The target is a gas vesicle protein from Streptomycetaceae.

Target sequence: MIPTLITLPRTAADEIGPRRPGAIYQNADGRFEVLALITDSREAAQLLRRDSARWAVIVRDTLRPDGQPFAVGSVWTTSDYLLREGRPAYTQAA

Starting nanobody binder, numbered sequentially along the chain: EVQLVESGGGVVQPGRSLRLSCAASGFTISDYWMHWVRQAPGKGLEWIGNINDDGNTIYNPSLKSLVTISRDDSTNTLYLQMNSLRAEDTAIYYCARAEPIDDDGYRGNRLAYWGKGTLVTVSS

Structure prediction before any mutation:
Amino acid sequence: MIPTLITLPRTAADEIGPRRPGAIYQNADGRFEVLALITDSREAAQLLRRDSARWAVIVRDTLRPDGQPFAVGSVWTTSDYLLREGRPAYTQAA
Amino acid sequence: EVQLVESGGGVVQPGRSLRLSCAASGFTISDYWMHWVRQAPGKGLEWIGNINDDGNTIYNPSLKSLVTISRDDSTNTLYLQMNSLRAEDTAIYYCARAEPIDDDGYRGNRLAYWGKGTLVTVSS
């Protein structure tokens, strides 16, 4: 089945940045592979344990071969570096 | 000693269903968040979903209509039910035990336990 593309509000899309499933990015905390995007706010809140969450990115640390999957809600900033592009997962609202 | 052993993989025809098992030992699976992840040949990892310690499930939206995660606490076994299998579902399927994260992403380097994987090949 082709993955469902979803429309995100511009604010959420800006906050997630280029993190798409299959992407690899790096920052001061490490190097992470994106495994999924969760855009249902209720599910994101459960994964992040934060009632106000609107989205979550599921990642793993690629520098640890046994690194666990975990959810992040951190905003994409200029301190993040995209190392590998991922697959499309959503479209941004105009 | 914590161990996770996946089983149930094999060659299946497109359109069929398959249930994978992940037998856990050395810990009680209902005390942890358990995940299924897969890796297609030559591709990166794809998160399928999880089941948390309360038994609630969350799925990757791209797979949500095709998969169901469950567990049997009496046999300490995690399951992945996959339906309407397609060639692109060919992958090694892994189960993993994870700890909940207390803060946003900075402690995600906790050691996780992964099984060795079970291969599912969808081919006619």

Every structure and binding outcome described here is a computational prediction, not a measurement.

## Variant 1: Y106H + L111R

The Y106H + L111R variant is predicted to bind far more strongly than the starting design. Both mutations sit in the binder's CDR3 loop. Y106 rests against target D29, while H106 has no steady partner. L111 lies against target D66, and R111 keeps that contact while adding a salt bridge. Binder P61 and S62 also gain backbone hydrogen bonds to target Q92 and Y90.

A positive side chain beside an acidic one is a plausible source of the gain, though this variant cannot separate the mutations. Both carry forward.

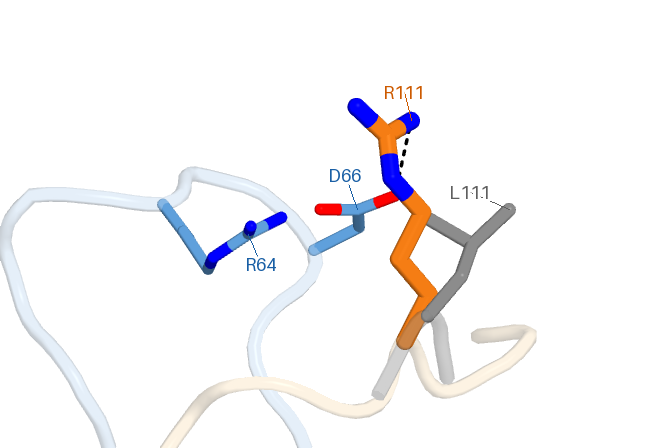
L111R beside target R64 and D66, with the old side chain in gray, the new one in orange and target residues in blue. In every panel, a dashed line is a polar contact in that particular model; the text goes by what most predictions agree on, which may be fewer bonds.

## Variant 2: R111M

With R111M, the modelled interaction is much weaker than in the best design so far. Methionine is long and flexible like arginine, but uncharged. It loses the salt bridge and only grazes target R64, D66 and Q68, which suggests that length alone is not enough here. R111 stays.

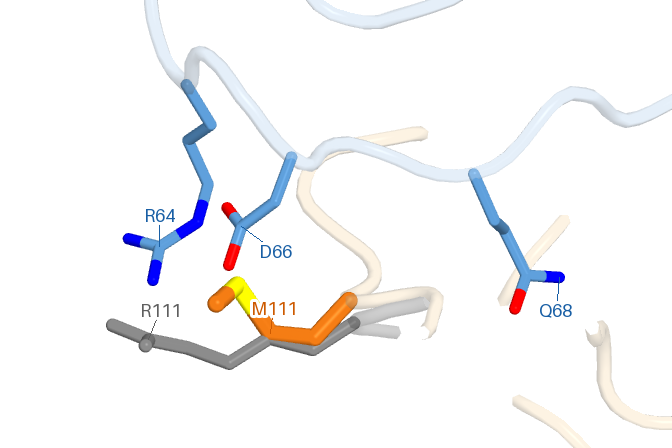
R111M with target R64, D66 and Q68.

## Variant 3: D104Y + R110N

If the binder takes on D104Y + R110N, the complex is expected to form about as readily. In CDR3, D104 makes a salt bridge to target R50, whereas Y104 finds no lasting contact. Binder position 110 merely brushes target Q68 with either side chain. The salt bridge may be dispensable, unless the other mutation offsets its loss. Neither mutation is kept.

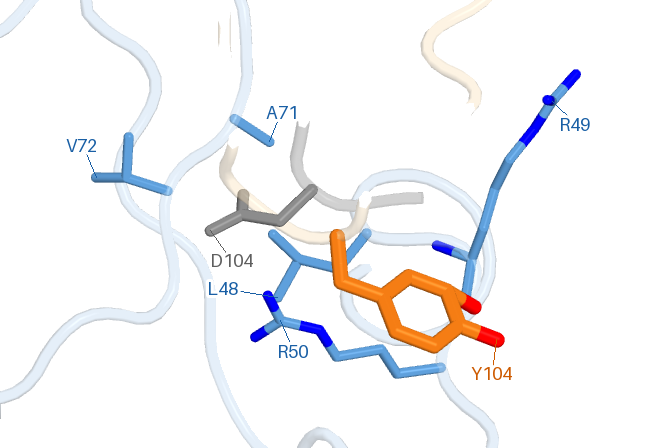
D104Y with target L48, R49, R50, A71 and V72.

## Variant 4: I101P + R111L

The I101P + R111L variant is predicted to bind less strongly than the best design so far. Proline shifts the contact of CDR3 position 101 from target F70 to R49, and binder D53 gains a salt bridge to that same arginine. Meanwhile, L111 gives up the salt bridge to target D66 and hardly reaches it. Given the R111M result, losing the binder's arginine is the likelier cost. The pair is dropped.

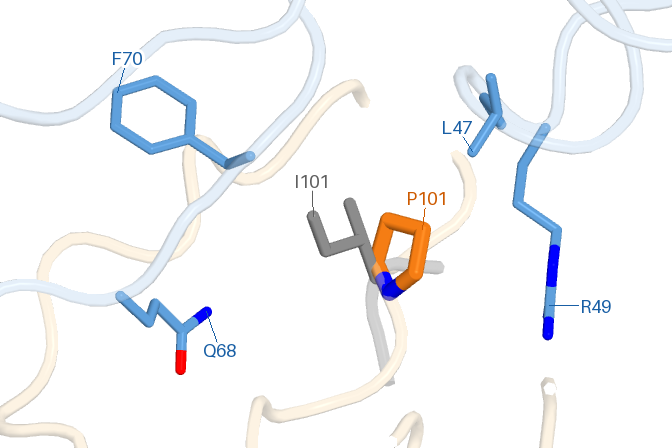
I101P with target L47, R49, Q68 and F70.

## Variant 5: W33D + D103V

In the W33D + D103V variant, the computed interaction is weakened. W33, in CDR1, lays its broad ring against target L47 and R49, and the small, charged aspartate holds neither. In CDR3, D103 only skims target L48, and V103 has no stable contact. The lost tryptophan packing probably matters more, although the mutations are tested together. Neither carries forward.

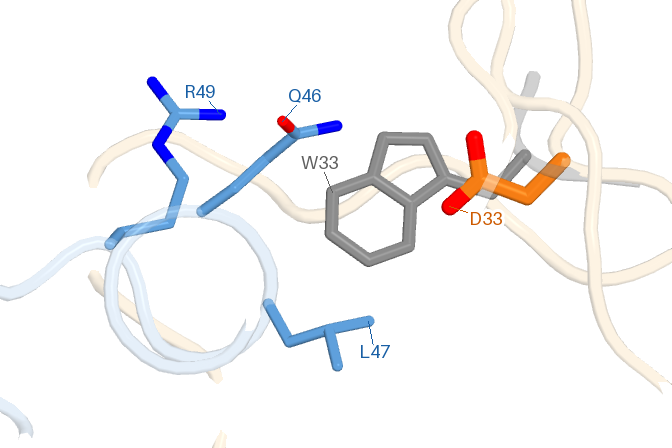
W33D with target Q46, L47 and R49.

## Variant 6: I58Q

With I58Q, the complex is expected to form far less readily. I58, in CDR2, sits against E43, Q46 and L47 on a target helix. Glutamine still touches E43 and L47 and even makes a hydrogen bond to Q46. That bond apparently cannot replace the isoleucine's nonpolar packing, perhaps because a polar amide must shed water to enter an interface. I58 stays.

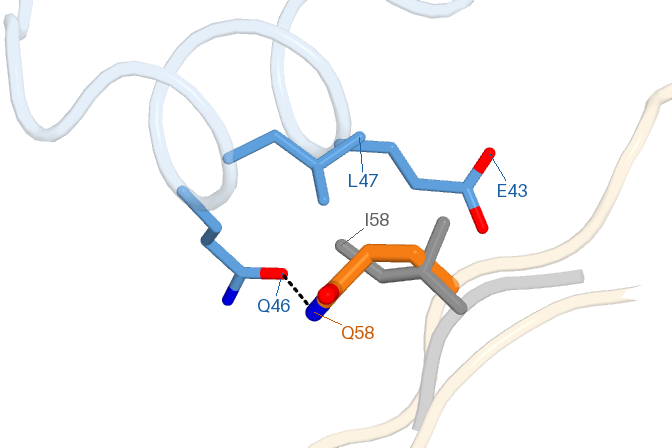
I58Q with target E43, Q46 and L47.

## Variant 7: W33F + R111F

The W33F + R111F variant is predicted to bind far less strongly. It shrinks the binder ring that meets target L47 and R49, and removes the charge that pairs with target D66. The binder cannot be placed on the target with confidence, so there are no reliable new contacts to interpret. Both mutations are set aside.

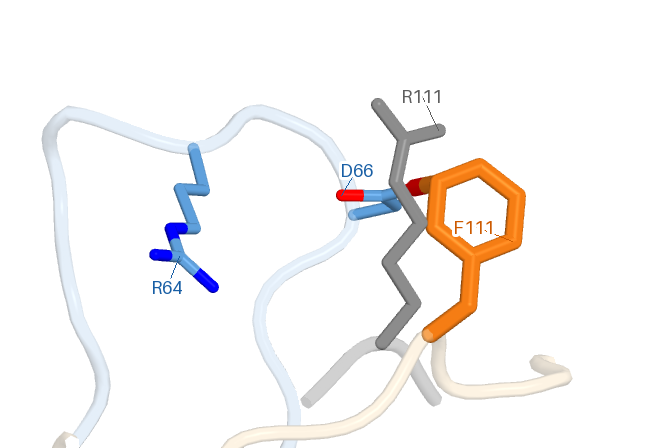
R111F with target R64 and D66.

## Variant 8: W33F

With W33F alone, the modelled interaction is weaker than in the best design so far. Phenylalanine is still aromatic, yet it fails to maintain the tryptophan's contacts with target L47 and R49. This patch seems to need the reach of the larger ring, so W33 stays. The steeper drop in the previous variant suggests that R111F adds a cost of its own.

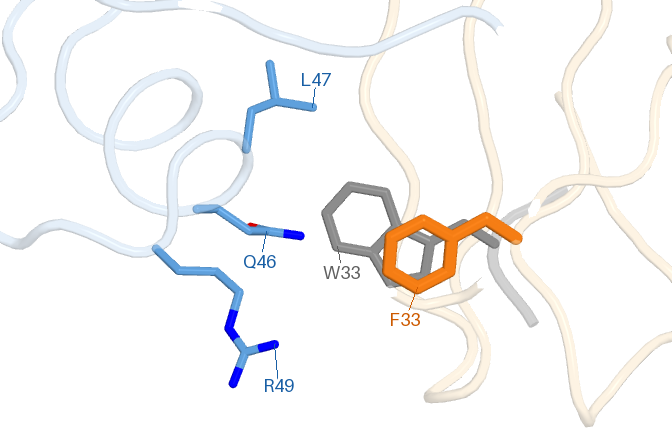
W33F with target Q46, L47 and R49.

## Variant 9: I101P

If the binder takes I101P alone, the complex is expected to form more readily. I101 leans on target F70, while P101 nestles against target R49 and hydrogen bonds to it through the backbone. Further along CDR3, N109 gains hydrogen bonds to target D61 and R64. Proline restricts the backbone, so it may favor a loop shape that suits this surface.

The contacts from binder P61 and S62 to target Y90, T91 and Q92 disappear, so they seem optional. Variant 4 differs from this one only by R111L, which pins its setback on that mutation. I101P joins Y106H + L111R in the best design so far.

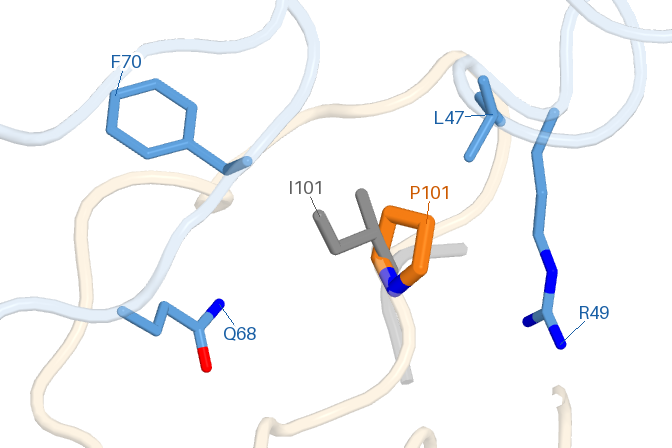
I101P with target L47, R49, Q68 and F70.

## Variant 10: E99S + R111Q

The E99S + R111Q variant is predicted to bind less strongly than the new best design so far. CDR3 position 99 keeps its backbone hydrogen bond to target Q68. With P101 in place, binder R111 only grazes the target loop around D66, and glutamine does much the same.

The clearer losses lie elsewhere, including the hydrogen bonds from binder G108 to target Q68 and from binder N109 to target D61. One or both mutations may unsettle CDR3, and neither is kept.

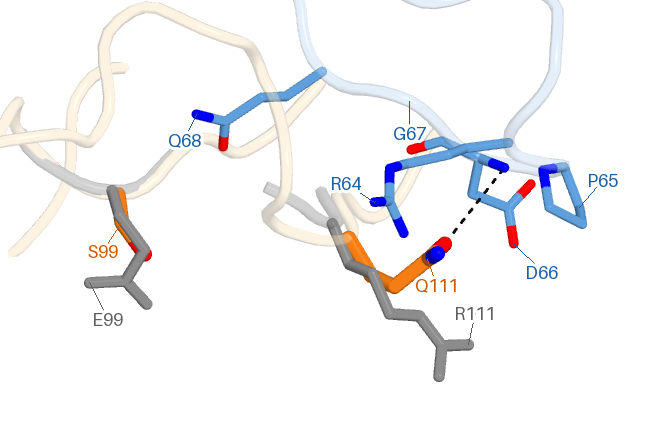
E99S + R111Q with target R64, P65, D66, G67 and Q68.

## Variant 11: G105I

In the G105I variant, the computed interaction is weakened. G105, in CDR3, makes a backbone-to-backbone hydrogen bond with target L48. Isoleucine loses it and just brushes target Q68, while binder G108 and N109 lose their bonds to target Q68 and D61. Glycine allows backbone angles that a branched residue resists, and the loop may depend on that freedom. G105 stays.

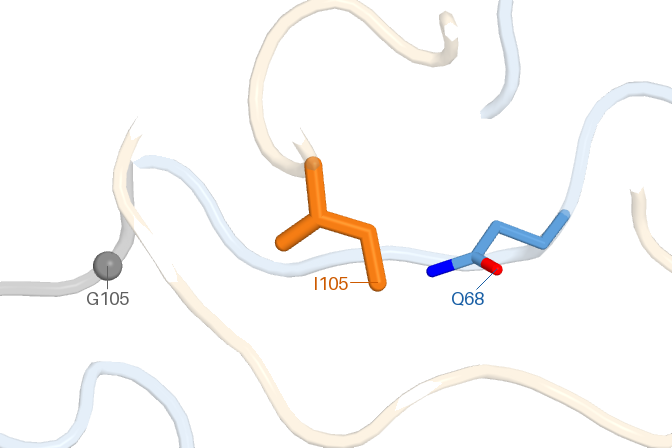
G105I near target Q68, with the old binder overlaid on the new pose.

## Variant 12: H35S + N109I

With H35S + N109I, the complex is expected to form far less readily. H35, in CDR1, rests on target P69, while binder N109 hydrogen bonds to target D61 and R64 and lies against F70. Serine offers less packing surface, and isoleucine's side chain cannot hydrogen bond. Either could hurt, but the modelled arrangement is too uncertain to show what the new residues do. Both are dropped.

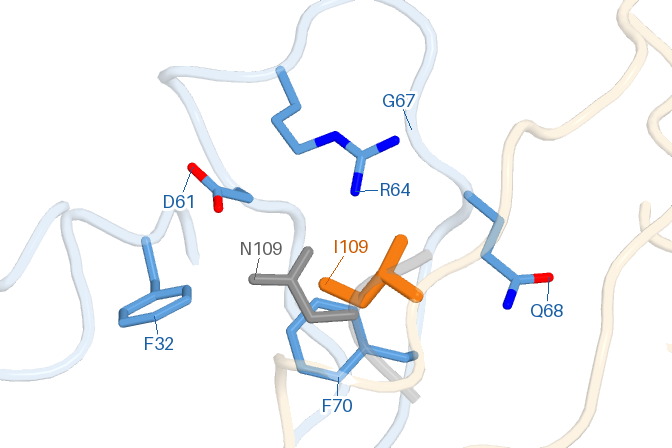
N109I with target F32, D61, R64, G67, Q68 and F70.

## Variant 13: A98Y + G108P

The A98Y + G108P variant is predicted to bind much less strongly. In CDR3, the small A98 fits against target Q68, whereas tyrosine makes only glancing contact with Q68, P69 and F70. Binder P108 loses the glycine's backbone hydrogen bond to Q68, and binder P101 lets go of target R49. Extra bulk, a stiffer backbone or both may push the loop out of position. Neither mutation is kept.

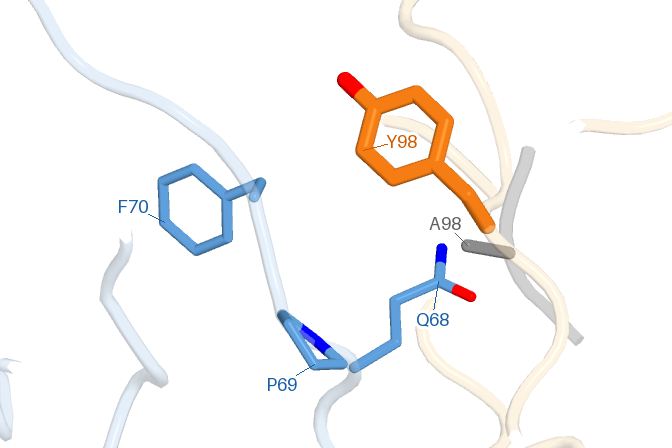
A98Y with target Q68, P69 and F70.

## Variant 14: R111I

In the R111I variant, the modelled interaction is greatly weakened. Direct contacts do not explain a drop this large: R111 only skims target R64, D66, G67 and Q68, and I111 skims D66. However, binder G108 loses its bond to target Q68, and binder N109 comes away from target D61. Arginine may help position CDR3, or attract the acidic D66 even without a steady salt bridge. R111 stays.

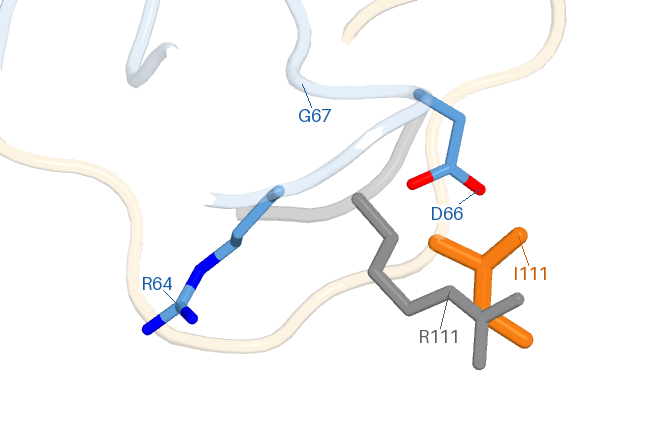
R111I with target R64, D66 and G67.

## Variant 15: N109M + R110W

If the binder takes on N109M + R110W, the complex is expected to form less readily. M109 lacks the amide of N109, loses the hydrogen bonds to target D61 and R64, and scarcely reaches R64. W110 loses the backbone pairing that R110 now has with target Q68. Large hydrophobic residues seem a poor match for this polar loop, though their separate effects are unknown. The pair is dropped.

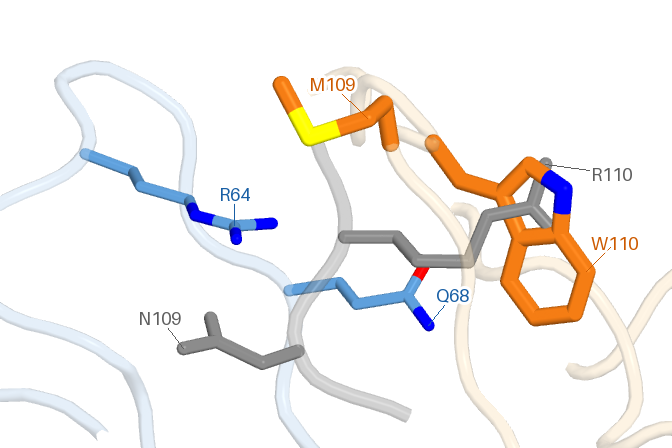
N109M + R110W near target R64 and Q68, with the old binder overlaid on the new pose.

## Variant 16: E99D

The E99D variant is predicted to bind less strongly. Aspartate keeps the negative charge and the backbone hydrogen bond to target Q68, so the local contact does not account for the result. Elsewhere, binder N60 leaves target A36, and binder G108 and N109 lose hydrogen bonds to target Q68 and R64. Glutamate's extra length may support the shape of CDR3, which would also fit the variant containing E99S. E99 stays.

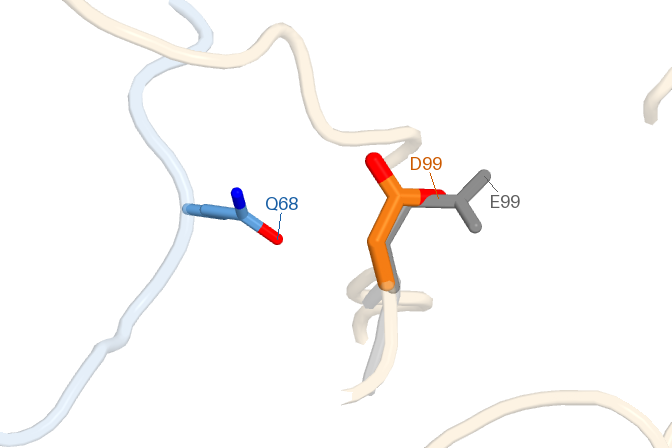
E99D with target Q68.

## Variant 17: G108Y + A112Q

With G108Y + A112Q, the computed interaction is weakened. Both CDR3 positions lose backbone hydrogen bonds, 108 to target Q68 and 112 to target D66. Q112 still presses against those residues, but Y108 finds no steady partner. Small side chains probably let the binder's backbone approach this loop closely, although neither mutation is tested alone. Neither is kept.

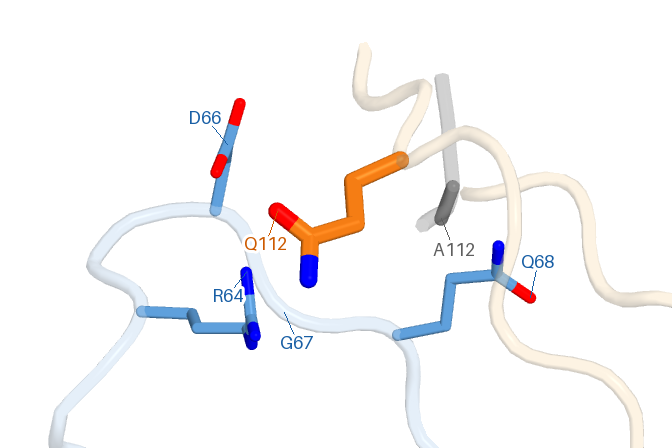
A112Q with target R64, D66, G67 and Q68.

## The final design

The best design overall is variant 9, which carries I101P + Y106H + L111R. It is predicted to bind far more strongly than the starting nanobody, and its interface is modelled with confidence.

Final sequence: EVQLVESGGGVVQPGRSLRLSCAASGFTISDYWMHWVRQAPGKGLEWIGNINDDGNTIYNPSLKSLVTISRDDSTNTLYLQMNSLRAEDTAIYYCARAEPPDDDGHRGNRRAYWGKGTLVTVSS

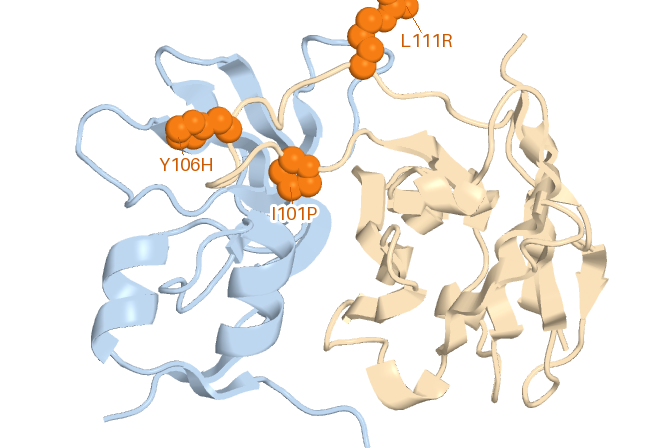
The whole final complex, with the target in pale blue, the binder in pale orange and the side chains changed by I101P + Y106H + L111R as orange spheres.

## What this target wants from a binder

Against the target helix around L47, the predictions favor nonpolar packing, with a full-sized tryptophan at binder position 33 and isoleucine at 58. The binder's framework also carries much of the interface: L45 and W47 meet the target strand at E33 and L35, K64 pairs with target E43, and W114 sits against target R60, D66 and P69. These framework positions are never varied, so their preferences remain untested.

In CDR3, the predictions favor proline at 101 beside target R49, glycine at 105 beside target L48, and glutamate at 99. Arginine is preferred at 111, near target D66, even when its direct contact is light. Paired mutations suggest, less firmly, keeping small residues at binder positions 98, 108 and 112 and a hydrogen-bonding asparagine at 109.

The predictions argue against a smaller ring at binder position 33, a polar glutamine at 58, a hydrophobic residue at 111, and added bulk where CDR3's backbone runs close to the target.